How does an antibody grip a surface where acidic side chains cluster near arginines and small nonpolar patches? Burying a charge costs it the water around it, so a binder must offer polar partners while fitting closely against exposed carbon. This is the problem posed by our site on 4a-hydroxytetrahydrobiopterin dehydratase from Pseudomonadota.

Target sequence: MNLPEGWTRNDRPPYLFRRFQFGGYGETRAFLDRLAALSEEMDYYPDISFGTTYANVTVHARNGAAIGTQDLAFARRASELAGAGSEG

Starting antibody Fv: VH: EVQLVESGGGLVQPGGSLRLSCAASGFTISSYKMHWVRQAPGKGLEWVASIKSRSRYTSYADSVKGRFTISADTSKNTAYLQMNSLRAEDTAVYYCARADYYYGGYFADYWGQGTLVTVSS VL: DIQMTQSPSSLSASVGDRVTITCRASQSDYVGFAWYQQKPGKAPKLLIYSDTNLQSGVPSRFSGSRSGTDFTLTISSLQPEDFATYYCQQVDYLSPIAFTFGQGTKVEIK

The predicted pose of the binder on its target:
């Protein structure tokens, strides 16, 4: 399974990480709102920290031991939400 | 002990309505995703509808969208399926099932015994 | 839309046999699957979830495996209580609003 572009992978502990960057607070907030809606659609809730122009998204392995297909699917969908904005 | 008990099935004419209930015990339905899955006589399983009662997020199979409404009453620990504009092809045993959010709410670890809905003239 | 083909539709086997049932996804590599057992007049029972995980209380003779878009349930040594109909379930993790079930495989005594 391919890691989506812009994401990094850690195996111990197992998580995916990406920092998304934006031109301003409006774009950052719009991304966070879309990410919240995505979480409800996919029943998947990542850890998020953010500032005025960035969002750090951490996707922890749902199976606990290893990154799986569901984790990668969420990461891919999250990247699509940022596709029209800016990338870090 | 986890239990799900469906009720409200019966014989109804095409175009009619029924309301199914799924009474849960041994767990709190607000902590799980609840599903309705049906099985026509001699046929396989077909997903019908799902609800996350805490967020009130619902989803439906295309075959029932606009005709069926899933809901929940957390004070009664009960999920419901309101079925309107019933058709002969809705004839099935209707199961209520729960899914653990840990796995994304997709894999049903407990099922009720089902209630039969027959739509016939 | 994800189409799912479960095969065979039925099989006959003896106690002690190794039995395999296959479910094939037609469209997406971002899929997960589960296996359910259903006996006549009873509700389905979850056996395998999220590809290869054995549900609590399910005997270890049941296992799940994946090769590409082919998902296989294996019963390593068939027991009398295993004669039932088996269903695969598939979830498209990219669009998880809908689930699909295979048409079922009836495992009968030879």
């Amino acid at each position: 399974m391919n890691l989506p572009e812009g994401w990094t992978r850690n195996d111990r502990p197992p998580y995916l990480f990406r920092r998304f960057q934006f031109g301003g607070y409006g774009e950052t907030r719009a991304f966070l709102d879309r990410l919240a809606a995505l979480s409800e659609e996919m029943d998947y809730y990542p850890d998020i920290s953010f500032g005025t122009t960035y969002a750090n998204v951490t996707v922890h392995a749902r199976n606990g031991a290893a990154i799986g297909t569901q984790d990668l699917a969420f990461a891919r969908r999250a990247s699509e939400l940022a596709g029209a904005g800016s990338e870090g | 002990e986890v239990q799900l008990v469906e009720s409200g099935g019966g014989l109804v004419q095409p175009g009619g309505s029924l309301r199914l209930s799924c009474a849960a015990s041994g767990f709190t339905i607000s902590s799980y995703k609840m599903h309705w899955v049906r099985q026509a006589p001699g046929k396989g399983l077909e997903w019908v509808a799902s609800i996350k009662s805490r967020s009130r997020y619902t989803s439906y199979a295309d075959s029932v969208k606009g005709r069926f409404t899933i809901s929940a009453d957390t004070s009664k620990n009960t999920a419901y399926l309101q079925m309107n504009s019933l058709r002969a092809e809705d004839t099935a045993v209707y199961y209520c099932a729960r899914a653990d959010y840990y796995y994304g709410g997709y894999f049903a670890d407990y099922w009720g015994q089902g209630t039969l809905v027959t739509v016939s003239s | 839309d994800i189409q799912m083909t479960q095969s065979p539709s039925s099989l006959s086997a003896s106690v002690g046999d190794r039995v395999t049932i296959t479910c094939r996804a037609s469209q997406s590599d971002y899929v997960g699957f589960a296996w359910y057992q259903q006996k006549p007049g009873k509700a389905p029972k979850l056996l395998i979830y999220s590809d290869t995980n054995l549900q609590s209380g399910v005997p270890s003779r049941f296992s799940g495996s994946r090769s590409g878009t082919d998902f296989t349930l294996t019963i390593s040594s068939l027991q009398p209580e295993d004669f039932a109909t088996y269903y695969c379930q598939q979830v498209d993790y990219l669009s998880p609003i809908a689930f699909t079930f295979g048409q079922g495989t009836k495992v009968e005594i030879k």

All structures and binding effects here are computed rather than measured. The prefixes H: and L: mark the binder's heavy and light chains, and unprefixed residues belong to the target. Numbering runs sequentially along each chain.

In the starting model, the heavy chain faces the acids. H:Lys33 forms a salt bridge with Asp43, H:Lys52 pairs with Glu40 and Asp43, H:Ser55 hydrogen-bonds to Glu40, and H:Tyr57 lies against Glu40 and Glu41. The third heavy loop reaches Arg62, while L:Tyr30, L:Tyr93 and L:Leu94 cover the helical surface from Thr69 to Arg77.

Problem: Is H:Lys52Arg harmful or helpful to the complex?

Solution: Neither; it is predicted to be roughly neutral, and the starting design stays. Lysine makes two salt bridges and a hydrogen bond to Tyr45. Arginine gives these up but still touches Asp43, and bonds to the backbone of Glu41 as well as Glu40. The H:Lys33 salt bridge also disappears. New backbone bonds, including one from H:Gly104 to Gln70, may compensate.

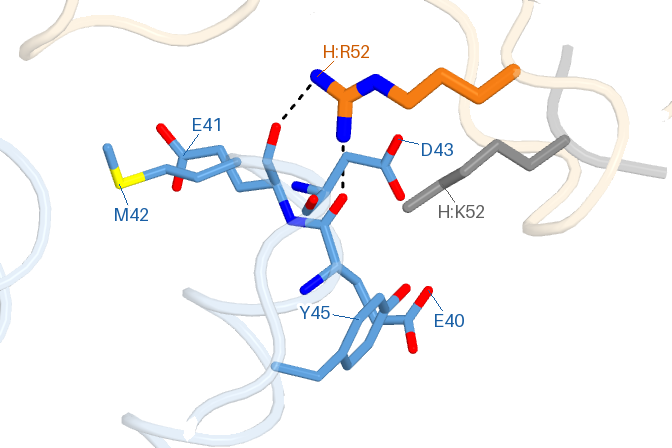
H:Lys52Arg beside Glu40, Glu41, Asp43 and Tyr45, with the old side chain gray, the new one orange and target residues blue. Each close-up shows one of several predicted models, with close polar atoms joined by dashes; the text counts only contacts that most of the models share.

Problem: What does L:Tyr30Leu do to the binder's affinity?

Solution: It lowers the predicted affinity, so tyrosine stays. In the first light loop, the ring rests on Leu72, Ala73 and Arg76. With leucine, the binder cannot be placed reliably. A smaller, branched side chain may cover this helical surface less well.

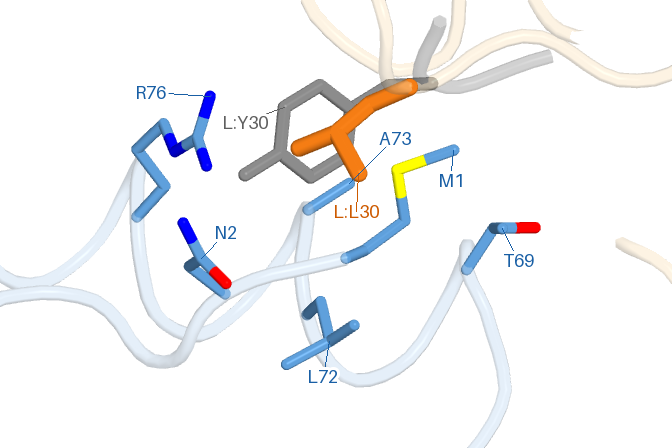
L:Tyr30Leu near Leu72, Ala73 and Arg76.

Problem: What happens to binding if we go with L:Pro96Gln?

Solution: Predicted binding is roughly unchanged, and the substitution is not kept. In the third light loop, proline's contact with Met42 gives way to glutamine's with Glu41. L:Val31 gains a backbone hydrogen bond to Thr69, while heavy-chain links to Asp43 and Arg62 are lost, apparently an even trade.

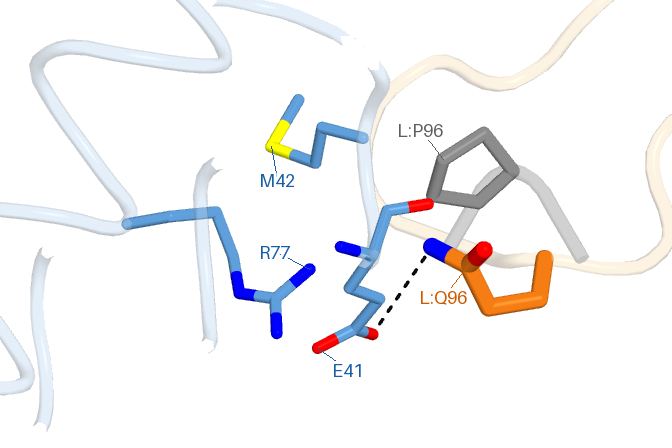
L:Pro96Gln with Glu41, Met42 and Arg77.

Problem: Is it true that L:Ile97Val would leave binding unaffected?

Solution: Yes, modelled binding is essentially unaffected, and isoleucine stays. Neither side chain holds a steady target contact in this setting, so trimming one carbon plausibly matters little, although H:Tyr101 loses its backbone bond to Arg62.

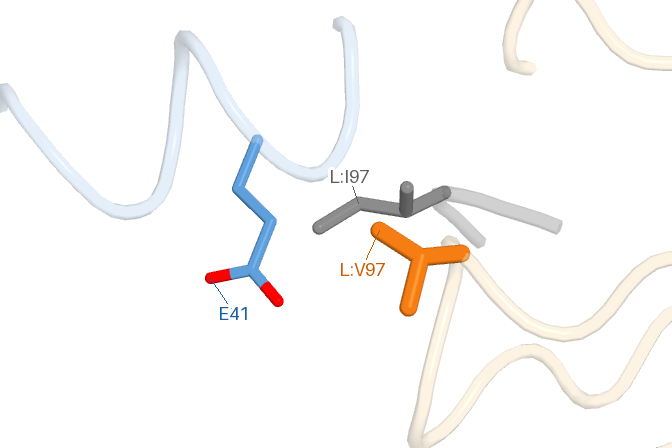
L:Ile97Val near Glu41.

Problem: Does H:Tyr102Lys + L:Tyr93Leu + L:Leu94Ile + L:Ile97Tyr strengthen binding?

Solution: No, predicted binding gets far weaker, and the set is dropped. Beforehand, H:Tyr102 holds Arg62, L:Tyr93 covers Thr69 and Gln70, and L:Leu94 meets Ala73, Arg76 and Arg77; only L:Ile97 lacks a steady partner. The variant has no dependable bound arrangement, and we cannot divide the blame among four substitutions.

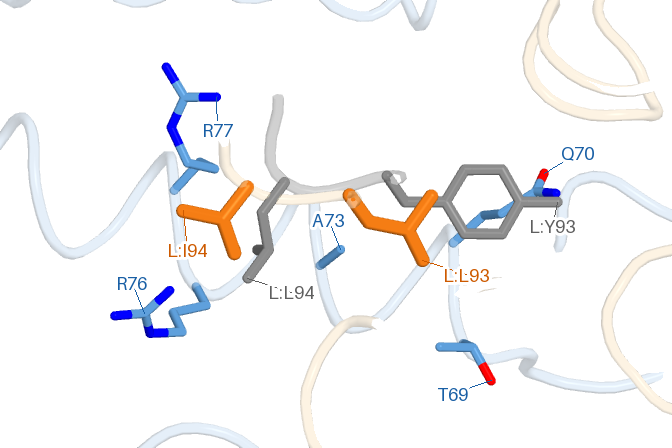
L:Tyr93Leu + L:Leu94Ile with Thr69, Gln70, Ala73, Arg76 and Arg77.

Problem: Suppose we introduce H:Ser55Thr + H:Tyr101Ile + H:Gly104Met + L:Leu94Val. What happens to binding?

Solution: Computed binding decreases, so the starting design remains. H:Thr55 loses serine's hydrogen bond to Glu40, and H:Ile101 still touches Asp43 but loses the backbone bond to Arg62. The shorter L:Val94 reaches Ala73 but neither Arg76 nor Arg77. Gains include H:Met104 packing against Met42, Tyr44 and Gln70, and a salt bridge from H:Arg54 to Glu40, but these apparently fall short of the losses.

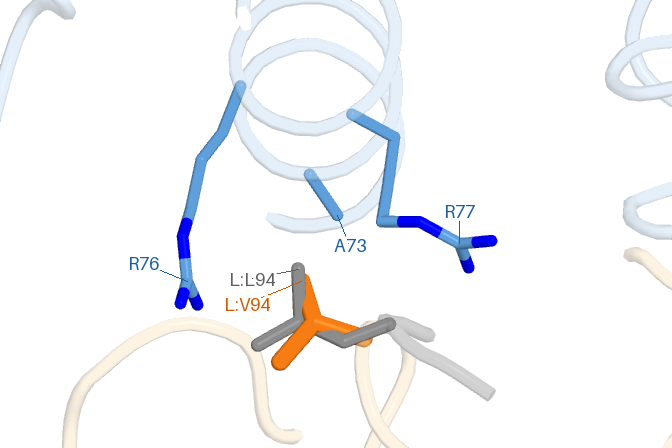
L:Leu94Val beside Ala73, Arg76 and Arg77.

Problem: Is H:Tyr101Arg harmful or helpful to the complex?

Solution: Helpful, according to the prediction, and this becomes the best design so far. In the third heavy loop, tyrosine touches Asp43 and bonds through its backbone to Arg62, whereas arginine has no persistent partner. Other contacts shift both ways: L:Tyr93 gains Ala73, for example, while H:Tyr102 loosens its hold on Arg62. The contacts do not clearly explain the gain, though a positive charge may suit the acidic neighbourhood.

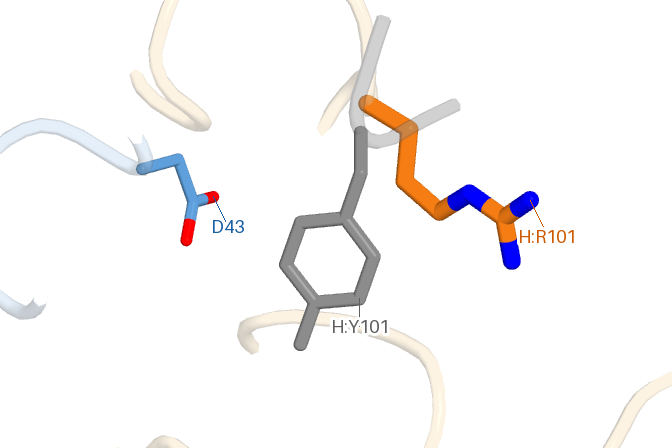
H:Tyr101Arg near Asp43.

Problem: What does H:Arg56Gly do to affinity?

Solution: Nothing meaningful; predicted affinity holds steady, and the variant is set aside. Neither residue at this position in the second heavy loop engages the target steadily, which may be why removing a whole charged side chain has so little effect.

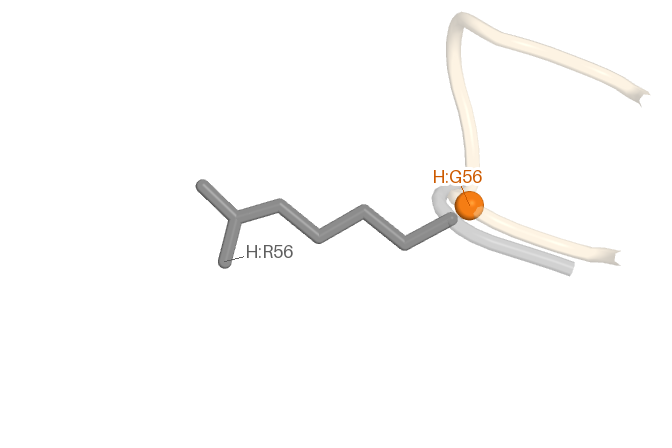
H:Arg56Gly, with no target residue close enough to draw.

Problem: What happens to binding if we go with L:Tyr30Trp?

Solution: Binding is predicted to weaken, so tyrosine stays. In the best design so far, it contacts Leu72 and Ala73 and hydrogen-bonds to the backbone of Asn2. Tryptophan keeps the packing and adds Arg76, but loses that bond. Taken with the leucine result, this suggests a preference for tyrosine's size and perhaps its hydroxyl.

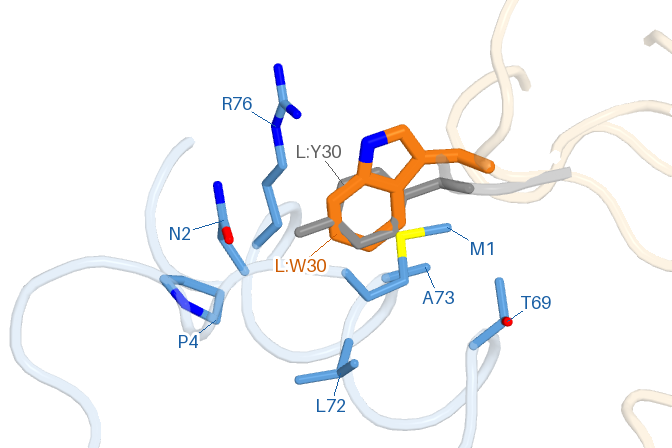
L:Tyr30Trp among Asn2, Leu72, Ala73 and Arg76.

Problem: Is it true that H:Arg56Gly + H:Tyr103Asp + L:Ala98Thr + L:Phe99Tyr would leave binding unaffected?

Solution: No, binding is expected to rise, and all four substitutions are carried forward. H:Asp103 keeps the backbone hydrogen bond that tyrosine makes to Gln70, and the other three positions have no steady contact before or after. Elsewhere, H:Arg101 now forms a salt bridge with Asp43 and H:Tyr106 bonds to the Met42 backbone, while a few other contacts lapse. The benefit may be indirect, through loop positioning, and no single substitution can claim it.

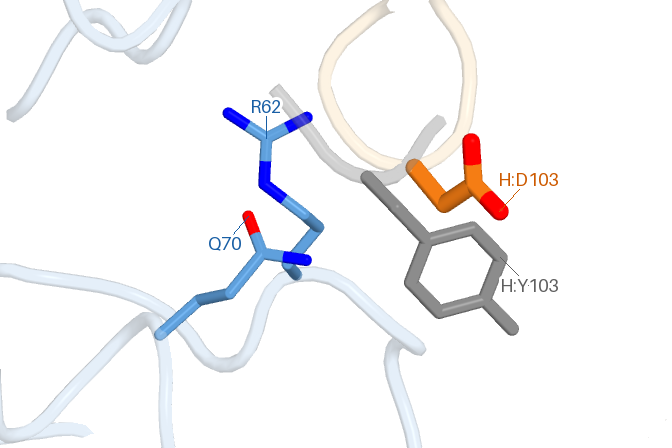
H:Tyr103Asp with Arg62 and Gln70.

Problem: Does L:Tyr93Thr strengthen binding?

Solution: No, modelled binding gets far weaker, and tyrosine is retained. Its ring spans Thr69, Gln70 and Ala73, and with threonine no trustworthy placement of the binder emerges. Threonine also carries a hydroxyl, so the missing ingredient is probably the ring's reach and broad surface.

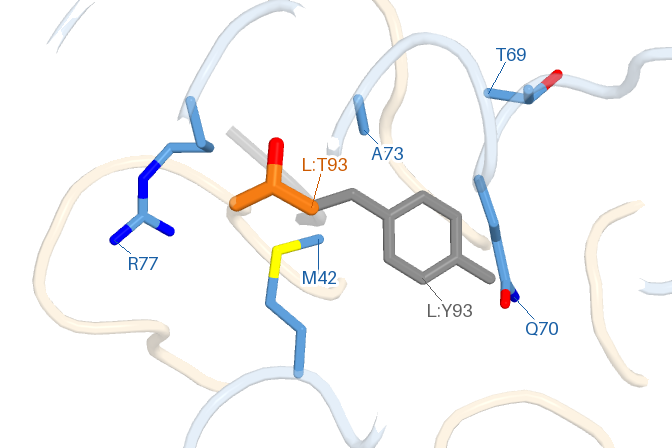
L:Tyr93Thr beside Thr69, Gln70 and Ala73.

Problem: Suppose we introduce H:Tyr102Asp + L:Val31Tyr + L:Leu94Met + L:Ile97Asn. What happens to binding?

Solution: Predicted binding decreases, and none is kept. H:Asp102 loses the backbone bond to Arg62. L:Ile97 by now lies against Glu41 and bonds to it through the backbone, whereas asparagine only grazes it. L:Tyr31, like valine, hardly reaches Thr69. L:Met94 adds Arg77 to leucine's contacts, apparently too little to offset the losses.

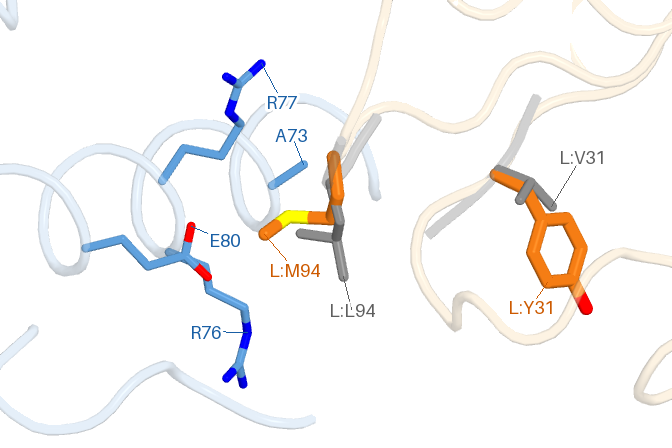
L:Val31Tyr + L:Leu94Met with Ala73, Arg76, Arg77 and Glu80.

Problem: Is H:Arg101Asn harmful or helpful to the complex?

Solution: Harmful in the prediction, so arginine stays. Asparagine still touches Asp43, but a neutral amide cannot form arginine's salt bridge, and H:Lys52 also loses its packing against Glu40. Arginine outperforms both tyrosine and asparagine here, supporting the inference that positive charge matters.

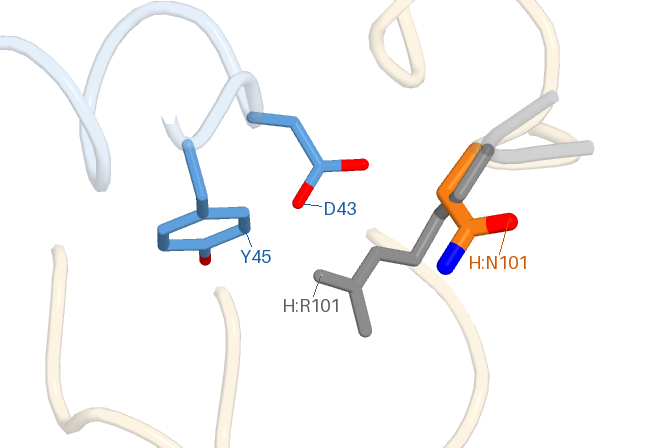
H:Arg101Asn near Asp43 and Tyr45.

Problem: What does H:Gly104Asp + L:Asp29Met + L:Tyr93Asn + L:Leu94Tyr do to affinity?

Solution: It sharply lowers the computed affinity, and the set is discarded. Beforehand, H:Gly104 skims Met42, Asp43, Arg62 and Gln70, L:Asp29 touches Met1, and L:Tyr93 and L:Leu94 cover the helix around Ala73. The variant's placement is too uncertain to assign new contacts. Losing the L:Tyr93 ring is a plausible cause, given the threonine result, but an added acid near Asp43 could also contribute.

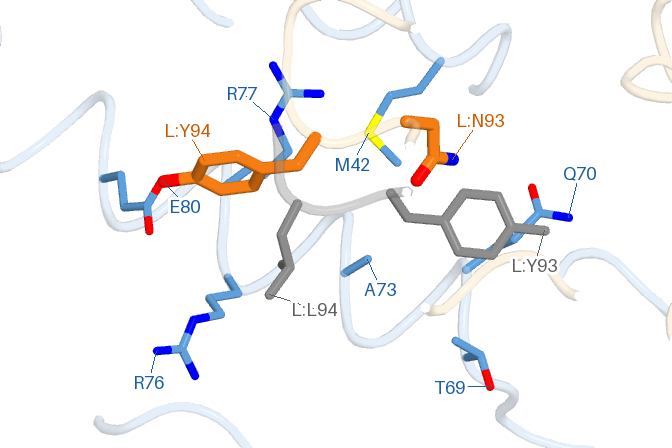
L:Tyr93Asn + L:Leu94Tyr laid onto the earlier design's pose, near Thr69, Gln70, Ala73, Arg76 and Arg77.

Problem: What happens to binding if we go with L:Gly32Asn?

Solution: Predicted binding improves, making this the best design so far. Glycine in the first light loop has no steady contact, while asparagine reaches Thr69. L:Tyr93 gains packing against Met42 and a hydrogen bond to Gln70, and the H:Tyr102 backbone bond moves from Arg62 to Asn63. Filling space beside Thr69 may seat the light chain better, even though L:Tyr30 loses its bond to Asn2 and L:Leu94 leaves Ala73.

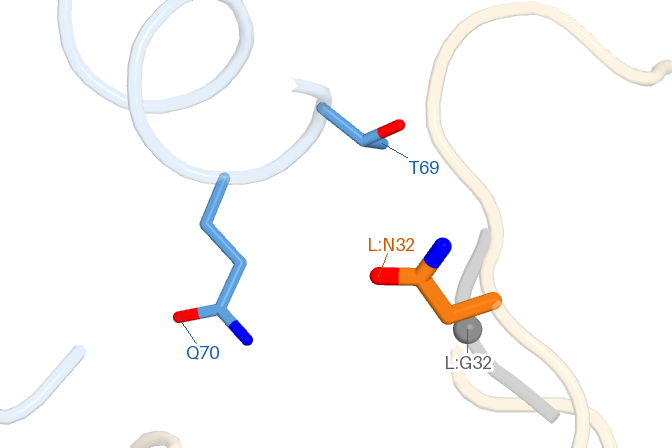
L:Gly32Asn beside Thr69 and Gln70.

Problem: Is it true that L:Asn32Asp would leave binding unaffected?

Solution: Yes, essentially no change is predicted, and asparagine stays. The similarly sized aspartate also rests against Thr69, although L:Ile97 loses touch with Met42. Occupying this space seems to matter more than whether the side chain is neutral or acidic.

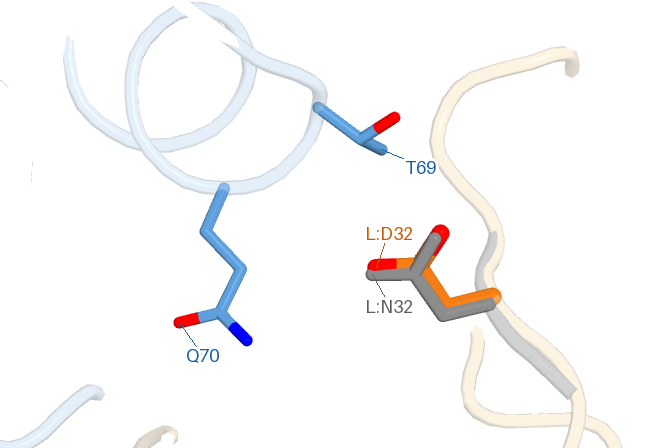
L:Asn32Asp beside Thr69 and Gln70.

Problem: Does H:Ser55Thr + H:Tyr57Phe + H:Arg101Pro + L:Ile97Phe strengthen binding?

Solution: No, predicted binding gets far weaker, and the set is dropped. H:Thr55 loses the hydrogen bond to Glu40, and H:Phe57 keeps Glu41 but lets go of Glu40. H:Pro101 exchanges the Asp43 salt bridge for a backbone bond to Arg62, while L:Phe97 loses both Glu41 and Met42. All four positions give up contacts along the acidic stretch, which probably explains the large drop, though their shares are unknown.

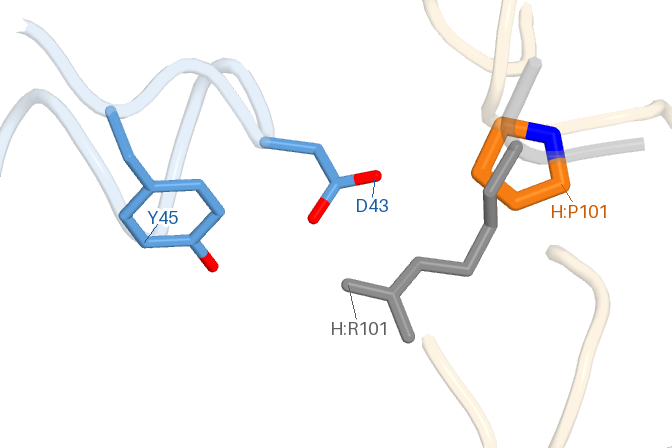
H:Arg101Pro near Asp43 and Tyr45.

The best design overall carries H:Arg56Gly + H:Tyr101Arg + H:Tyr103Asp + L:Gly32Asn + L:Ala98Thr + L:Phe99Tyr. It is predicted to bind far better than the starting design, with a confidently modelled interface.

Final sequence: VH: EVQLVESGGGLVQPGGSLRLSCAASGFTISSYKMHWVRQAPGKGLEWVASIKSRSGYTSYADSVKGRFTISADTSKNTAYLQMNSLRAEDTAVYYCARADRYDGGYFADYWGQGTLVTVSS VL: DIQMTQSPSSLSASVGDRVTITCRASQSDYVNFAWYQQKPGKAPKLLIYSDTNLQSGVPSRFSGSRSGTDFTLTISSLQPEDFATYYCQQVDYLSPITYTFGQGTKVEIK

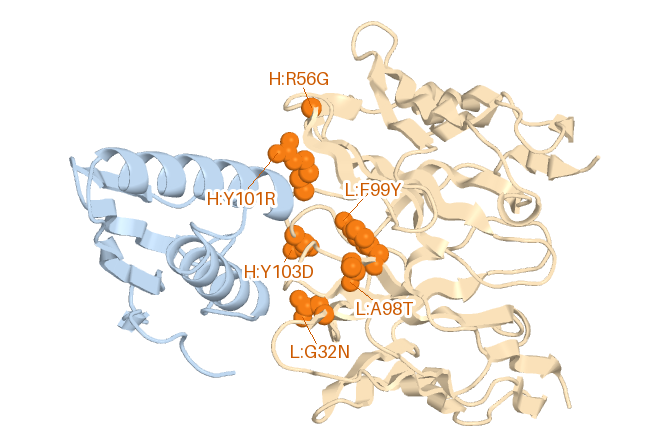
The whole final complex, with the target pale blue, the binder pale orange and side chains that differ from the start as orange spheres.

What, then, does this target want? Along Glu40 to Asp43, the predictions favor positive charge, most clearly arginine at H:101. H:Lys52 pairs with both Glu40 and Asp43, although arginine does about as well there. H:Ser55, H:Tyr57 and L:Ile97 complete the grip on this stretch, and backbone hydrogen bonds from H:102 and H:103 reach Asn63 and Gln70. The substitutions at H:56, H:103, L:98 and L:99 are favored as a group.

Along Thr69 to Arg77, the predictions favor tyrosines at L:93 and L:30, with a compact side chain such as asparagine or aspartate at L:32. They argue against removing the L:93 ring, replacing L:Tyr30 with leucine or tryptophan, neutralizing H:101, or giving up several contacts with the acidic stretch at once.